The target was TsaE, a tRNA threonylcarbamoyladenosine biosynthesis protein from a gammaproteobacterium, with this sequence: MTVPYEKKRVLPLSNLEATEALGASLATQFRRGLVFLRGPLGAGKTTLVRGWLRALGFDGPVKSPTFTLVEPYEIDSVQILHFDLFRIANPSEIEYIGMLEHLETSQLQFVEWPERGENHLPKPDLDVQLEYDGPCRQAMISVENVKQKLV

The starting design was an 81-residue minibinder: NREEEILELRILMIFIVSVIVKLGGGKESVEKAHRKLKAFVEKLPEFKDLLEEAEGAKTKEEKLAALRRMKERVQERMEAL

Here is the predicted structure of the unmutated complex.
Amino acid sequence: MTVPYEKKRVLPLSNLEATEALGASLATQFRRGLVFLRGPLGAGKTTLVRGWLRALGFDGPVKSPTFTLVEPYEIDSVQILHFDLFRIANPSEIEYIGMLEHLETSQLQFVEWPERGENHLPKPDLDVQLEYDGPCRQAMISVENVKQKLV
Amino acid sequence: NREEEILELRILMIFIVSVIVKLGGGKESVEKAHRKLKAFVEKLPEFKDLLEEAEGAKTKEEKLAALRRMKERVQERMEAL
């Protein structure tokens, strides 16, 4: 997606395979940048990351780093970080632990539970809100800062 | 206390991962990230010893493996809390 305007899109996700497929689709469109993943526990945040990393060629286990905060991946010399902020006690911890400098050292970053550090995190390039929709899910996707990443 | 230990282990995790990433070609010198990690573990004997093992590695691959073992030890400590 190289469209020059910000756009919100709502996509139905009929099952977990659809959530993985969404991640794989986004991987073909975005090779770098900051991705926020919002939504309640079990909404598919980590499933989306798994689909994305699989599409980039990673075959190992993909679990949210809820306890460990961050998990690194290297795929074809591309450095990728996966954060989960669920257990952050307050947003000021983001600066105290040095997360912002860390975000600048990789090409692609996923942040689950970004609201736990909001006002202390930079604006994302991609903001994905996952929600339950009865027995299914849906994703609301907002694209931001794409021009800055392309320059 | 437990909350302080959790925060300490999170900071340690960030520093370890920073060194791992910079060995793979980040924007900042790996030496700066290494110095931050070394200073942080000075009061953490278990992790200071693990970092010294990584410093003794003769290849990039051995050093990365040692740093990944260190990361796993932090994860084990966090899961035990």
């Amino acid at each position: 997606m190289t469209v020059p305007y910000e756009k919100k899109r709502v996509l139905p996700l009929s099952n977990l395979e659809a959530t993985e497929a969404l991640g794989a689709s986004l991987a073909t469109q975005f090779r770098r940048g900051l991705v926020f993943l919002r939504g309640p526990l079990g909404a598919g945040k980590t499933t989306l990351v798994r689909g994305w990393l699989r599409a980039l060629g990673f075959d190992g286990p993909v679990k949210s780093p809820t306890f460990t905060l961050v998990e690194p991946y290297e795929i074809d010399s591309v450095q990728i970080l996966h954060f989960d902020l669920f257990r952050i006690a307050n947003p000021s911890e983001i600066e105290y632990i040095g997360m912002l400098e860390h975000l600048e050292t990789s090409q692609l970053q996923f942040v689950e539970w970004p609201e736990r550090g909001e006002n202390h995190l930079p604006k994302p390039d991609l903001d994905v809100q996952l929600e339950y929709d009865g027995p299914c899910r849906q994703a609301m996707i907002s694209v931001e800062n794409v021009k800055q990443k392309l320059v | 206390n437990r909350e302080e230990e959790i925060l300490e282990l999170r900071i340690l995790m960030i520093f370890i991962v920073s060194v791992i990433v910079k060995l793979g070609g980040g924007k900042e010198s790996v030496e700066k990230a290494h110095r931050k990690l070394k200073a942080f573990v000075e009061k953490l004997p278990e992790f200071k010893d693990l970092l010294e093992e990584a410093e003794g590695a003769k290849t990039k691959e051995e050093k990365l493996a040692a740093l990944r073992r260190m990361k796993e030890r932090v994860q084990e400590r966090m899961e035990a809390l």

The site ran from the target's loop residues F67, T68, L69 and R87, across strands bearing V70, P72 and Q79, to helical residues including E93, I97 and H102. The binder laid helix 1 along this surface, presenting L7, R10, I11, M13, I14, V17 and V21. Its helix 4 added K71, Q75 and M78, while K36 in helix 2 formed a salt bridge with target E101. Every structure here, and every gain, loss or tie, was computed rather than measured.

## Variant 1: position 27

The first substitution was K to Y at position 27 in binder helix 2, where the lysine only grazed target E104. Predicted affinity fell, so the starting design remained the reference, the best design so far and the basis for the next variant. The tyrosine lay against target T105 and hydrogen-bonded to its backbone and to Q107, added contacts that do not explain the loss.

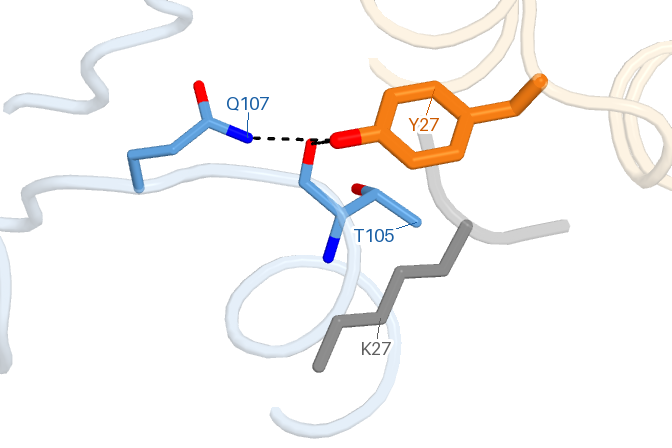
K to Y at position 27, with the old binder overlaid on the new pose, the old side chain gray, the new one orange, and target T105 and Q107 blue. Dashes in these pictures mark polar contacts in a single prediction; some don't hold up in repeat predictions, and the text doesn't count them.

## Variant 2: position 21

In helix 1, V to K at position 21 replaced a valine resting on target Q79 and T105. The variant ranked far lower and could not be placed reliably on the target. A long, charged side chain probably suited this small contact poorly.

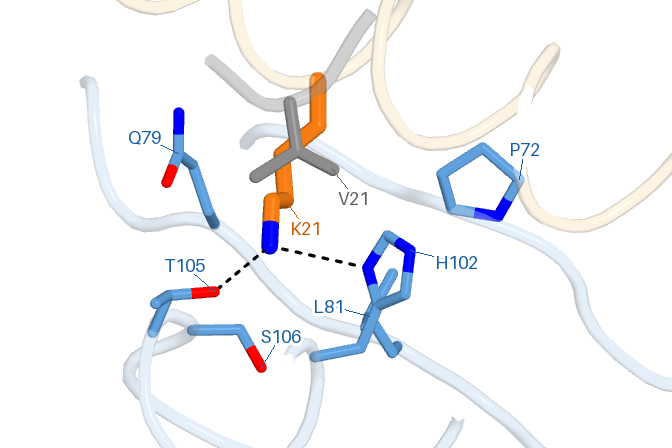
V to K at position 21, near target P72, Q79, L81 and T105.

## Variant 3: position 32

K to R at position 32 altered a helix 2 lysine that just brushed target E101. Predicted affinity was essentially unchanged, and the reference was kept. The arginine found no lasting partner, suggesting that this position contributed little.

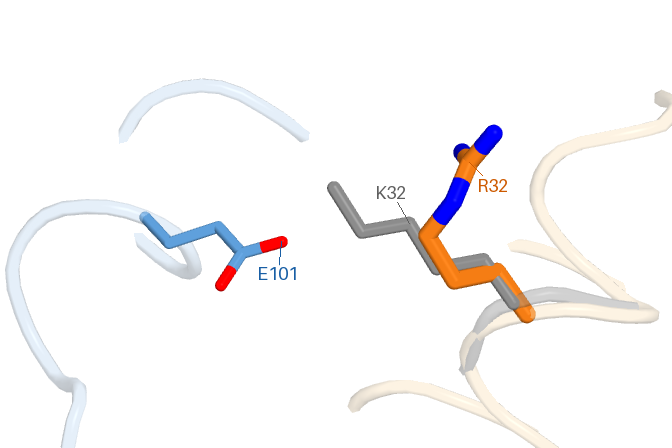
K to R at position 32, with target E101.

## Variant 4: positions 10, 17 and 28

This variant combined R to K at position 10, V to L at position 17 and E to A at position 28. In helix 1, R10 had touched target L69 and R87, hydrogen-bonded to the R87 backbone and paired with E93, while V17 sat against target V70, P72 and H102. E28, in helix 2, had no stable target contact.

The combination ranked lower. K10 kept both polar interactions but lost the packing, L17 additionally reached target L81, and A28 stayed out of contact. Binder E79 picked up target F67, and binder K36 lost its salt bridge. No single substitution could be blamed.

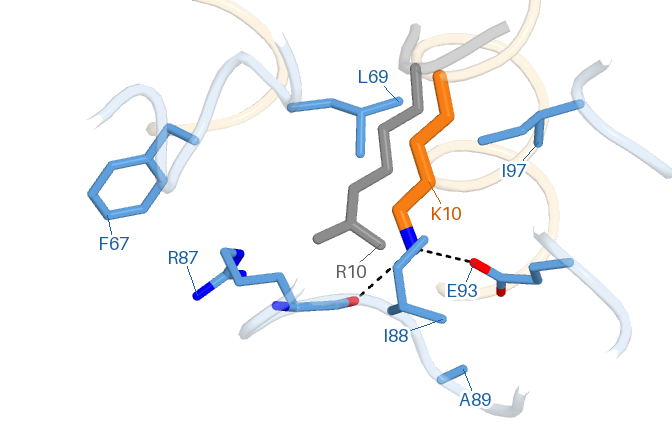
R to K at position 10, among target L69, R87 and E93.

## Variant 5: position 17

V to L at position 17 was then made alone, at the valine lying on target V70, P72 and H102. Predicted affinity fell sharply, and no dependable pose emerged. Leucine may have been too long for the space, though the contacts leave unexplained why it did less harm in the preceding combination.

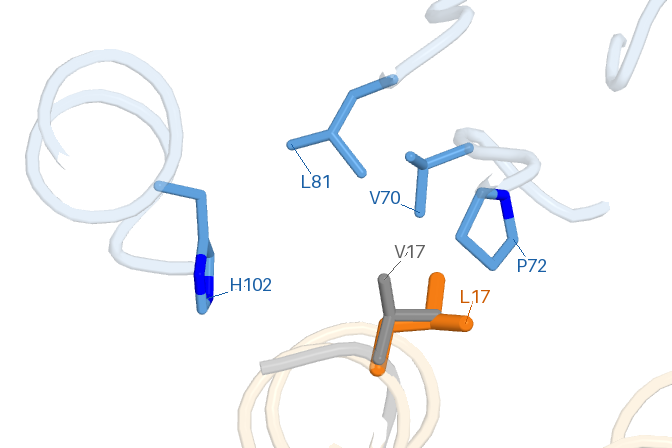
V to L at position 17, facing target V70, P72, L81 and H102.

## Variant 6: position 21

V to A at position 21 trimmed the side chain that met target Q79 and T105. This ranked lower than the reference, and its placement was uncertain. Losing two methyl groups presumably removed useful packing.

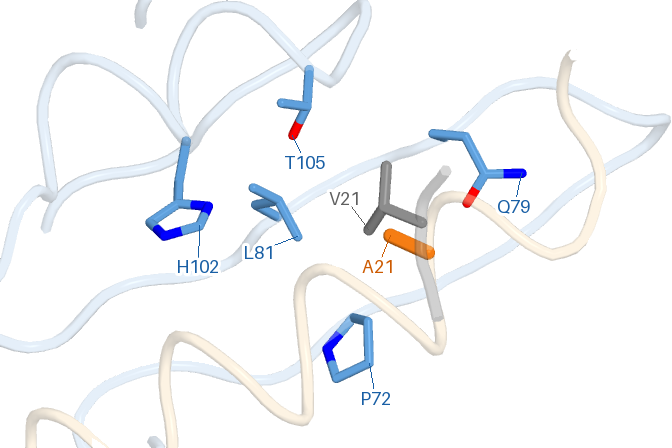
V to A at position 21, beside target Q79, L81 and T105.

## Variant 7: positions 13, 14 and 17

Three helix 1 substitutions came together: M to L at position 13, I to R at position 14 and V to M at position 17. On the target, the methionine had touched T68, the isoleucine L69 and H102, and the valine V70, P72 and H102. Predicted affinity fell, with no well-defined binding mode. Burying arginine's charge was a plausible cost, but the other substitutions could also have contributed.

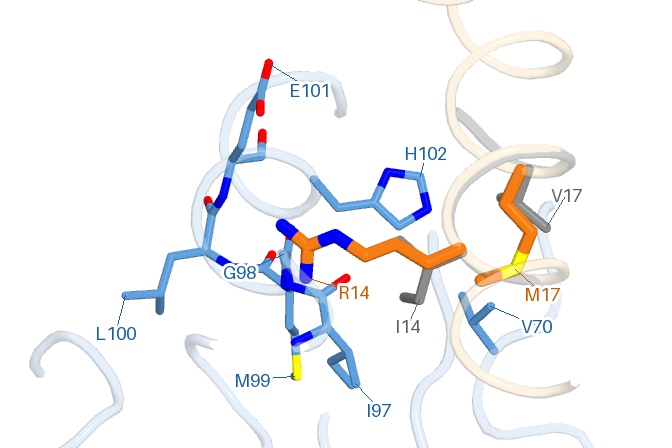
I to R at position 14 and V to M at position 17, overlaid on the earlier design's pose, with target V70, I97 and H102.

## Variant 8: position 17

V to I at position 17 added one carbon to the valine contacting target V70, P72 and H102. The variant ranked lower. Isoleucine held on to the first two residues but lost H102, suggesting that even a small enlargement disturbed the fit, despite keeping valine's branching near the backbone.

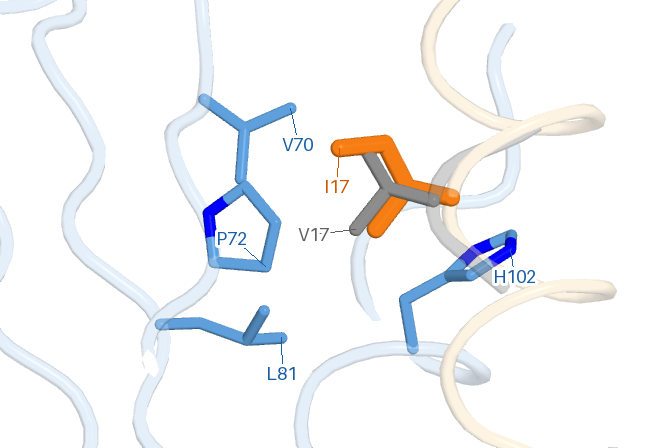
V to I at position 17, with target V70, P72, L81 and H102.

## Variant 9: positions 11, 13 and 78

I to L at position 11 and M to L at position 13, in helix 1, accompanied M to S at position 78 in helix 4. I11 had rested on target I97, M13 on target T68, and M78 on target F67 and T68. Predicted affinity fell steeply, leaving no trustworthy pose. Reshaping three nonpolar contacts at once may have loosened the interface, but their effects could not be separated.

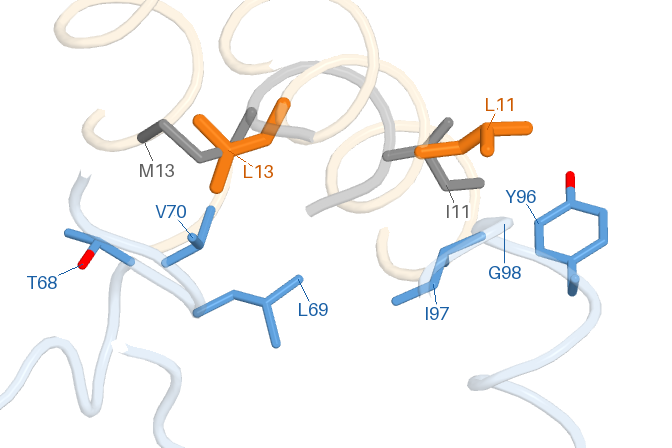
I to L at position 11 and M to L at position 13, near target T68, V70 and I97.

## Variant 10: position 17

With V to W at position 17, an indole ring replaced the valine nestled against target V70, P72 and H102. The design ranked far lower and had no convincing placement. As with leucine and isoleucine, the likely problem was lack of room.

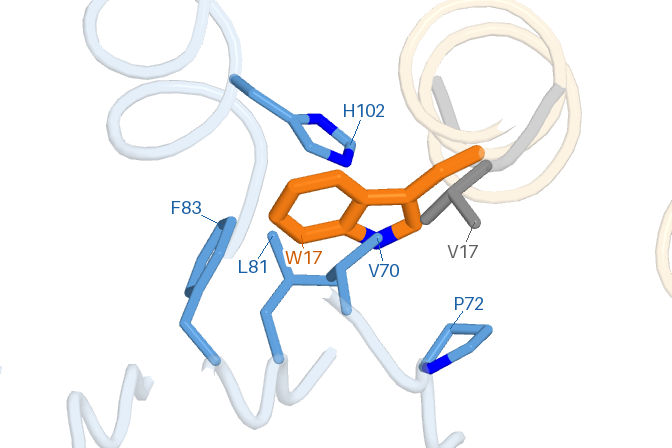
V to W at position 17, superimposed on the earlier design's pose, with target V70, P72, F83 and H102.

## Variant 11: position 7

Early in helix 1, L to E at position 7 changed a leucine lying against target E93 and Y96. Predicted affinity fell. The new carboxylate sat close to that of target E93, and repulsion probably unsettled this end of the helix. Consistent with that, binder R10 lost its hydrogen bond to the target's R87 backbone, and binder I11 came off target I97.

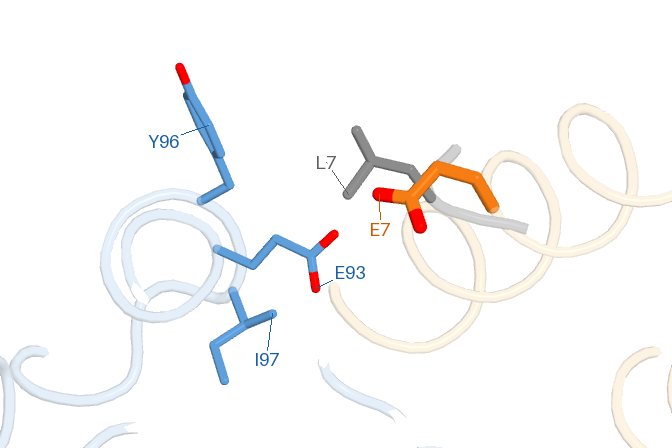
L to E at position 7, alongside target E93, Y96 and I97.

## Variant 12: position 14

I to F at position 14 exchanged the isoleucine in the middle of helix 1 that touched target L69 and H102. Predicted affinity rose, and this variant became the reference. The phenylalanine kept both contacts, added target V70, F83, I97 and M99, and made a backbone hydrogen bond to H102. Its ring apparently filled a largely hydrophobic hollow that isoleucine had only partly occupied.

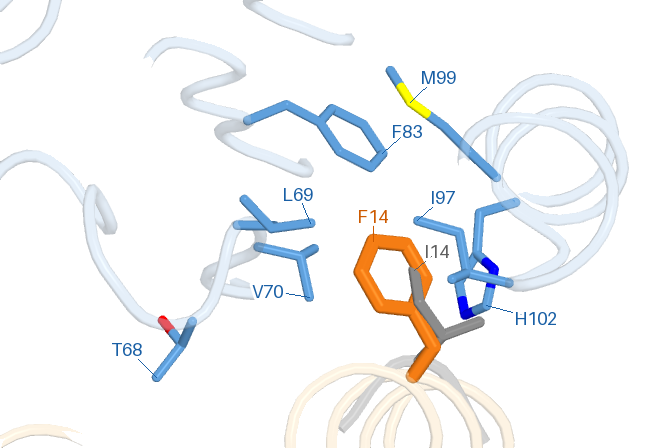
I to F at position 14, amid target L69, V70, F83, I97, M99 and H102.

## Variant 13: position 78

M to A at position 78 shortened the helix 4 residue that leaned on target F67 and T68. The variant ranked higher, so A78 was carried forward with F14. Alanine made only glancing contact with those two residues, while binder R10 gained packing against target T68. Removing bulk may have let the target's loop settle better against helix 1.

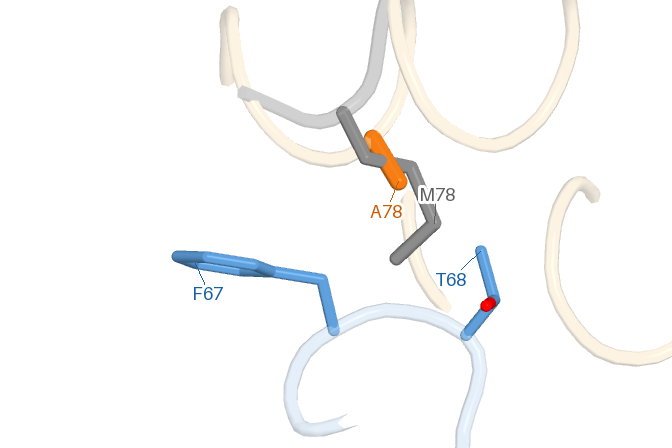
M to A at position 78, opposite target F67 and T68.

## Variant 14: position 21

Next came V to H at position 21, where the reference's valine now rested on target Q79 alone. Predicted affinity fell. Histidine touched target P72, Q79 and L81 and made a backbone hydrogen bond to Q79, but binder V17 lost target V70. The ring perhaps gained its contacts at the expense of the fit one helical turn away.

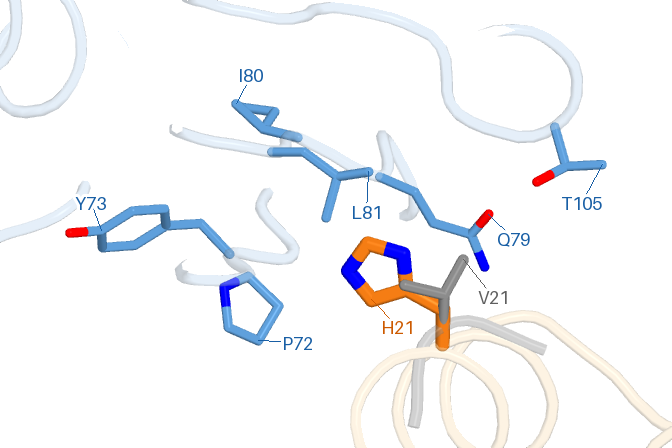
V to H at position 21, with target P72, Q79 and L81.

## Variant 15: positions 10, 61 and 71

R to F at position 10 was joined by two helix 4 substitutions, E to K at position 61 and K to M at position 71. R10 had touched target T68 and L69, hydrogen-bonded to the F67 and R87 backbones and formed a salt bridge with E93. Binder E61 had no persistent partner, while K71 paired with target E71 and lay on P72.

The variant ranked higher and became the reference, with all three substitutions retained. F10 packed among target T68, L69, R87, I88 and I97, M71 kept only target P72, and K61 remained free. Binder M13 gained target V70, binder I20 gained target P72, and F14 lost target V70 but reached G98. Broader nonpolar burial may have outweighed the two lost salt bridges, although none of these substitutions was tested alone.

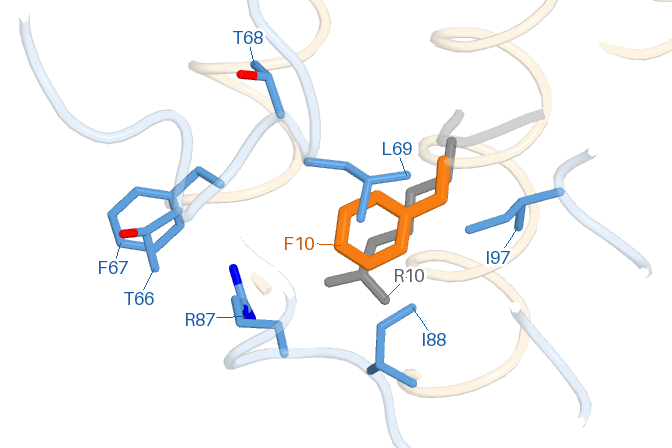
R to F at position 10, surrounded by target T68, L69, R87, I88 and I97.

## Variant 16: positions 10, 13 and 14

This variant carried F to R at position 10, M to Y at position 13 and F to H at position 14. F10 had occupied the patch between target T68, L69, R87, I88 and I97. M13 had touched target T68 and V70, and F14 target I97, G98 and H102.

Predicted affinity fell a long way. R10 recovered its backbone hydrogen bonds and salt bridge, Y13 hydrogen-bonded to target E71, and H14 to target H102 and the I97 backbone. Among other shifts, binder I11 and I20 lost their packing. Polar groups must shed water to bind, and the new bonds probably repaid neither that cost nor the loss of two phenyl rings, though each substitution's share was unknown.

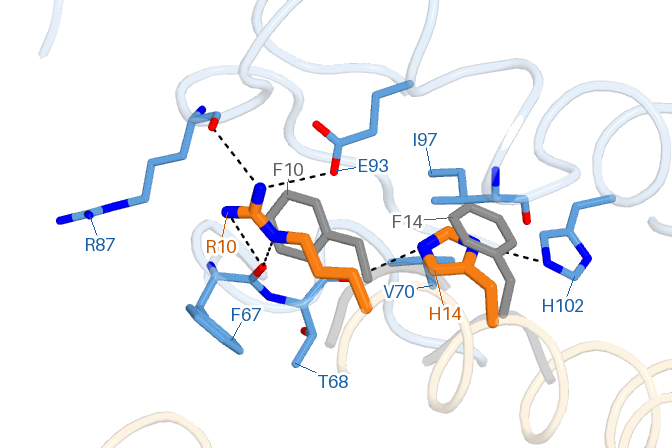
F to R at position 10 and F to H at position 14, with target F67, R87, E93, I97 and H102.

## Variant 17: position 21

V to L at position 21 lengthened the side chain touching target Q79. It ranked far below the reference, even though leucine kept that contact and reached target L81 and H102. The contacts alone do not account for this, but the results with lysine, alanine and histidine also pointed to a preference for valine's size and shape.

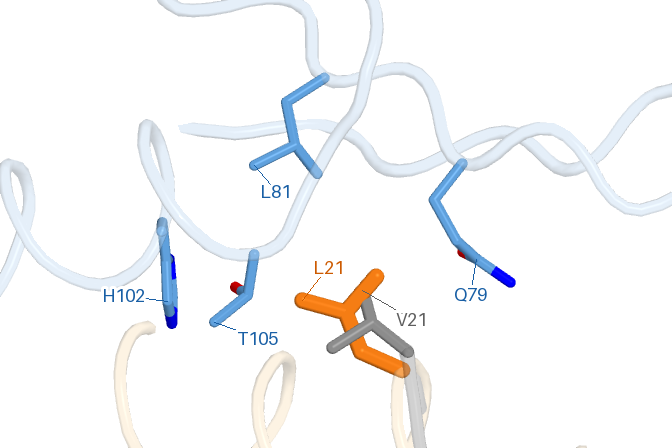
V to L at position 21, near target Q79, L81, H102 and T105.

## Variant 18: position 74

In helix 4, V to N at position 74 replaced a valine that sat on target T68. There was a large fall in predicted affinity, and the pose became unreliable. An amide may have been costly to bury there, and asparagine is also generally unfavorable in helices.

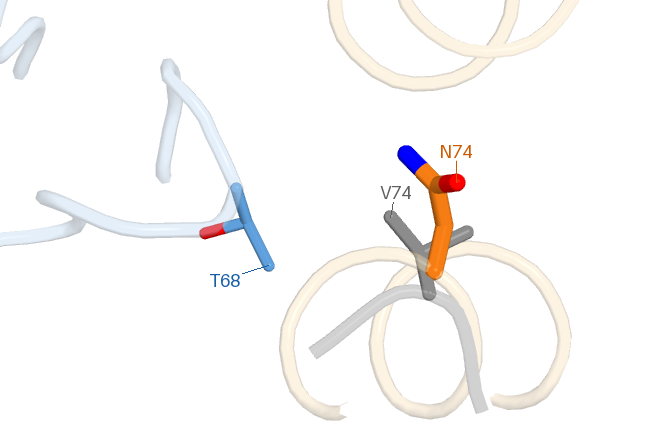
V to N at position 74, placed on the earlier design's pose, beside target T68.

## Variant 19: position 79

E to R at position 79 reversed the charge of a helix 4 residue lying against target F67. The ranking hardly moved, and the substitution was not kept. Arginine touched the same ring, while binder R68 lost a hydrogen bond to the target's P72 backbone. The contact at position 79 probably depended more on the side chain's carbon stem than on its charge.

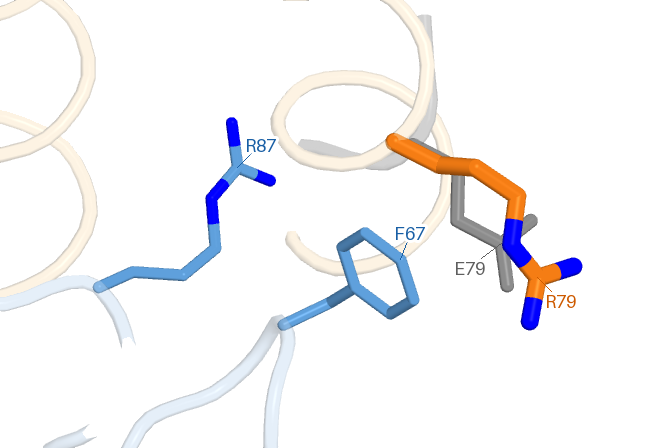
E to R at position 79, with target F67 and R87.

## The resulting design

The best design was variant 15, which ranked far higher than the start and had a confidently predicted interface. It carried the new residues F10, F14, K61, M71 and A78 in this sequence: NREEEILELFILMFFIVSVIVKLGGGKESVEKAHRKLKAFVEKLPEFKDLLEEAEGAKTKKEKLAALRRMMERVQERAEAL

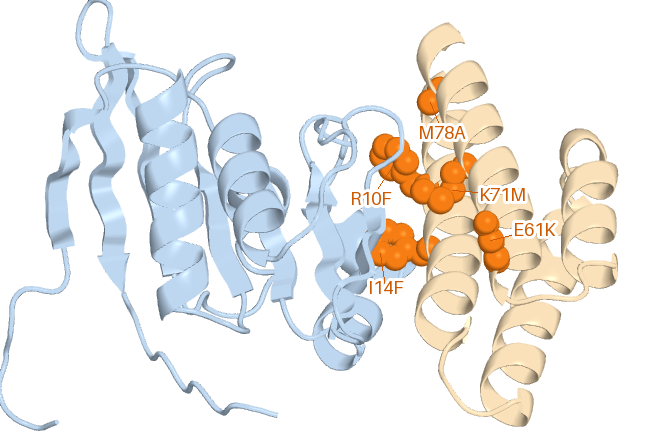
The whole final complex, with the target pale blue, the binder pale orange and the side chains that differ from the start as orange spheres.

## What this target wanted

The predictions favored a largely nonpolar face on binder helix 1, with large and small side chains in particular places. Phenylalanine at position 14, near target I97 and H102, helped on its own. Phenylalanine at position 10, among target L69, R87 and I88, was supported only in combination. Valine was preferred at position 17, against target V70, P72 and H102, and at position 21, against target Q79. L7, I11 and M13 completed that face. On helix 4, the predictions favored valine at position 74 and a small alanine at position 78, beside the target's F67 and T68 loop, while position 79 accepted either charge.

They argued against enlarging binder position 17, making position 21 either larger or smaller, placing an acid at position 7 beside target E93, or putting asparagine at position 74. Combinations that made the central hydrophobic positions polar also ranked lower. Extra contacts and hydrogen bonds often accompanied a fall in predicted affinity, and the better guide appeared to be a nonpolar side chain sized to the space available.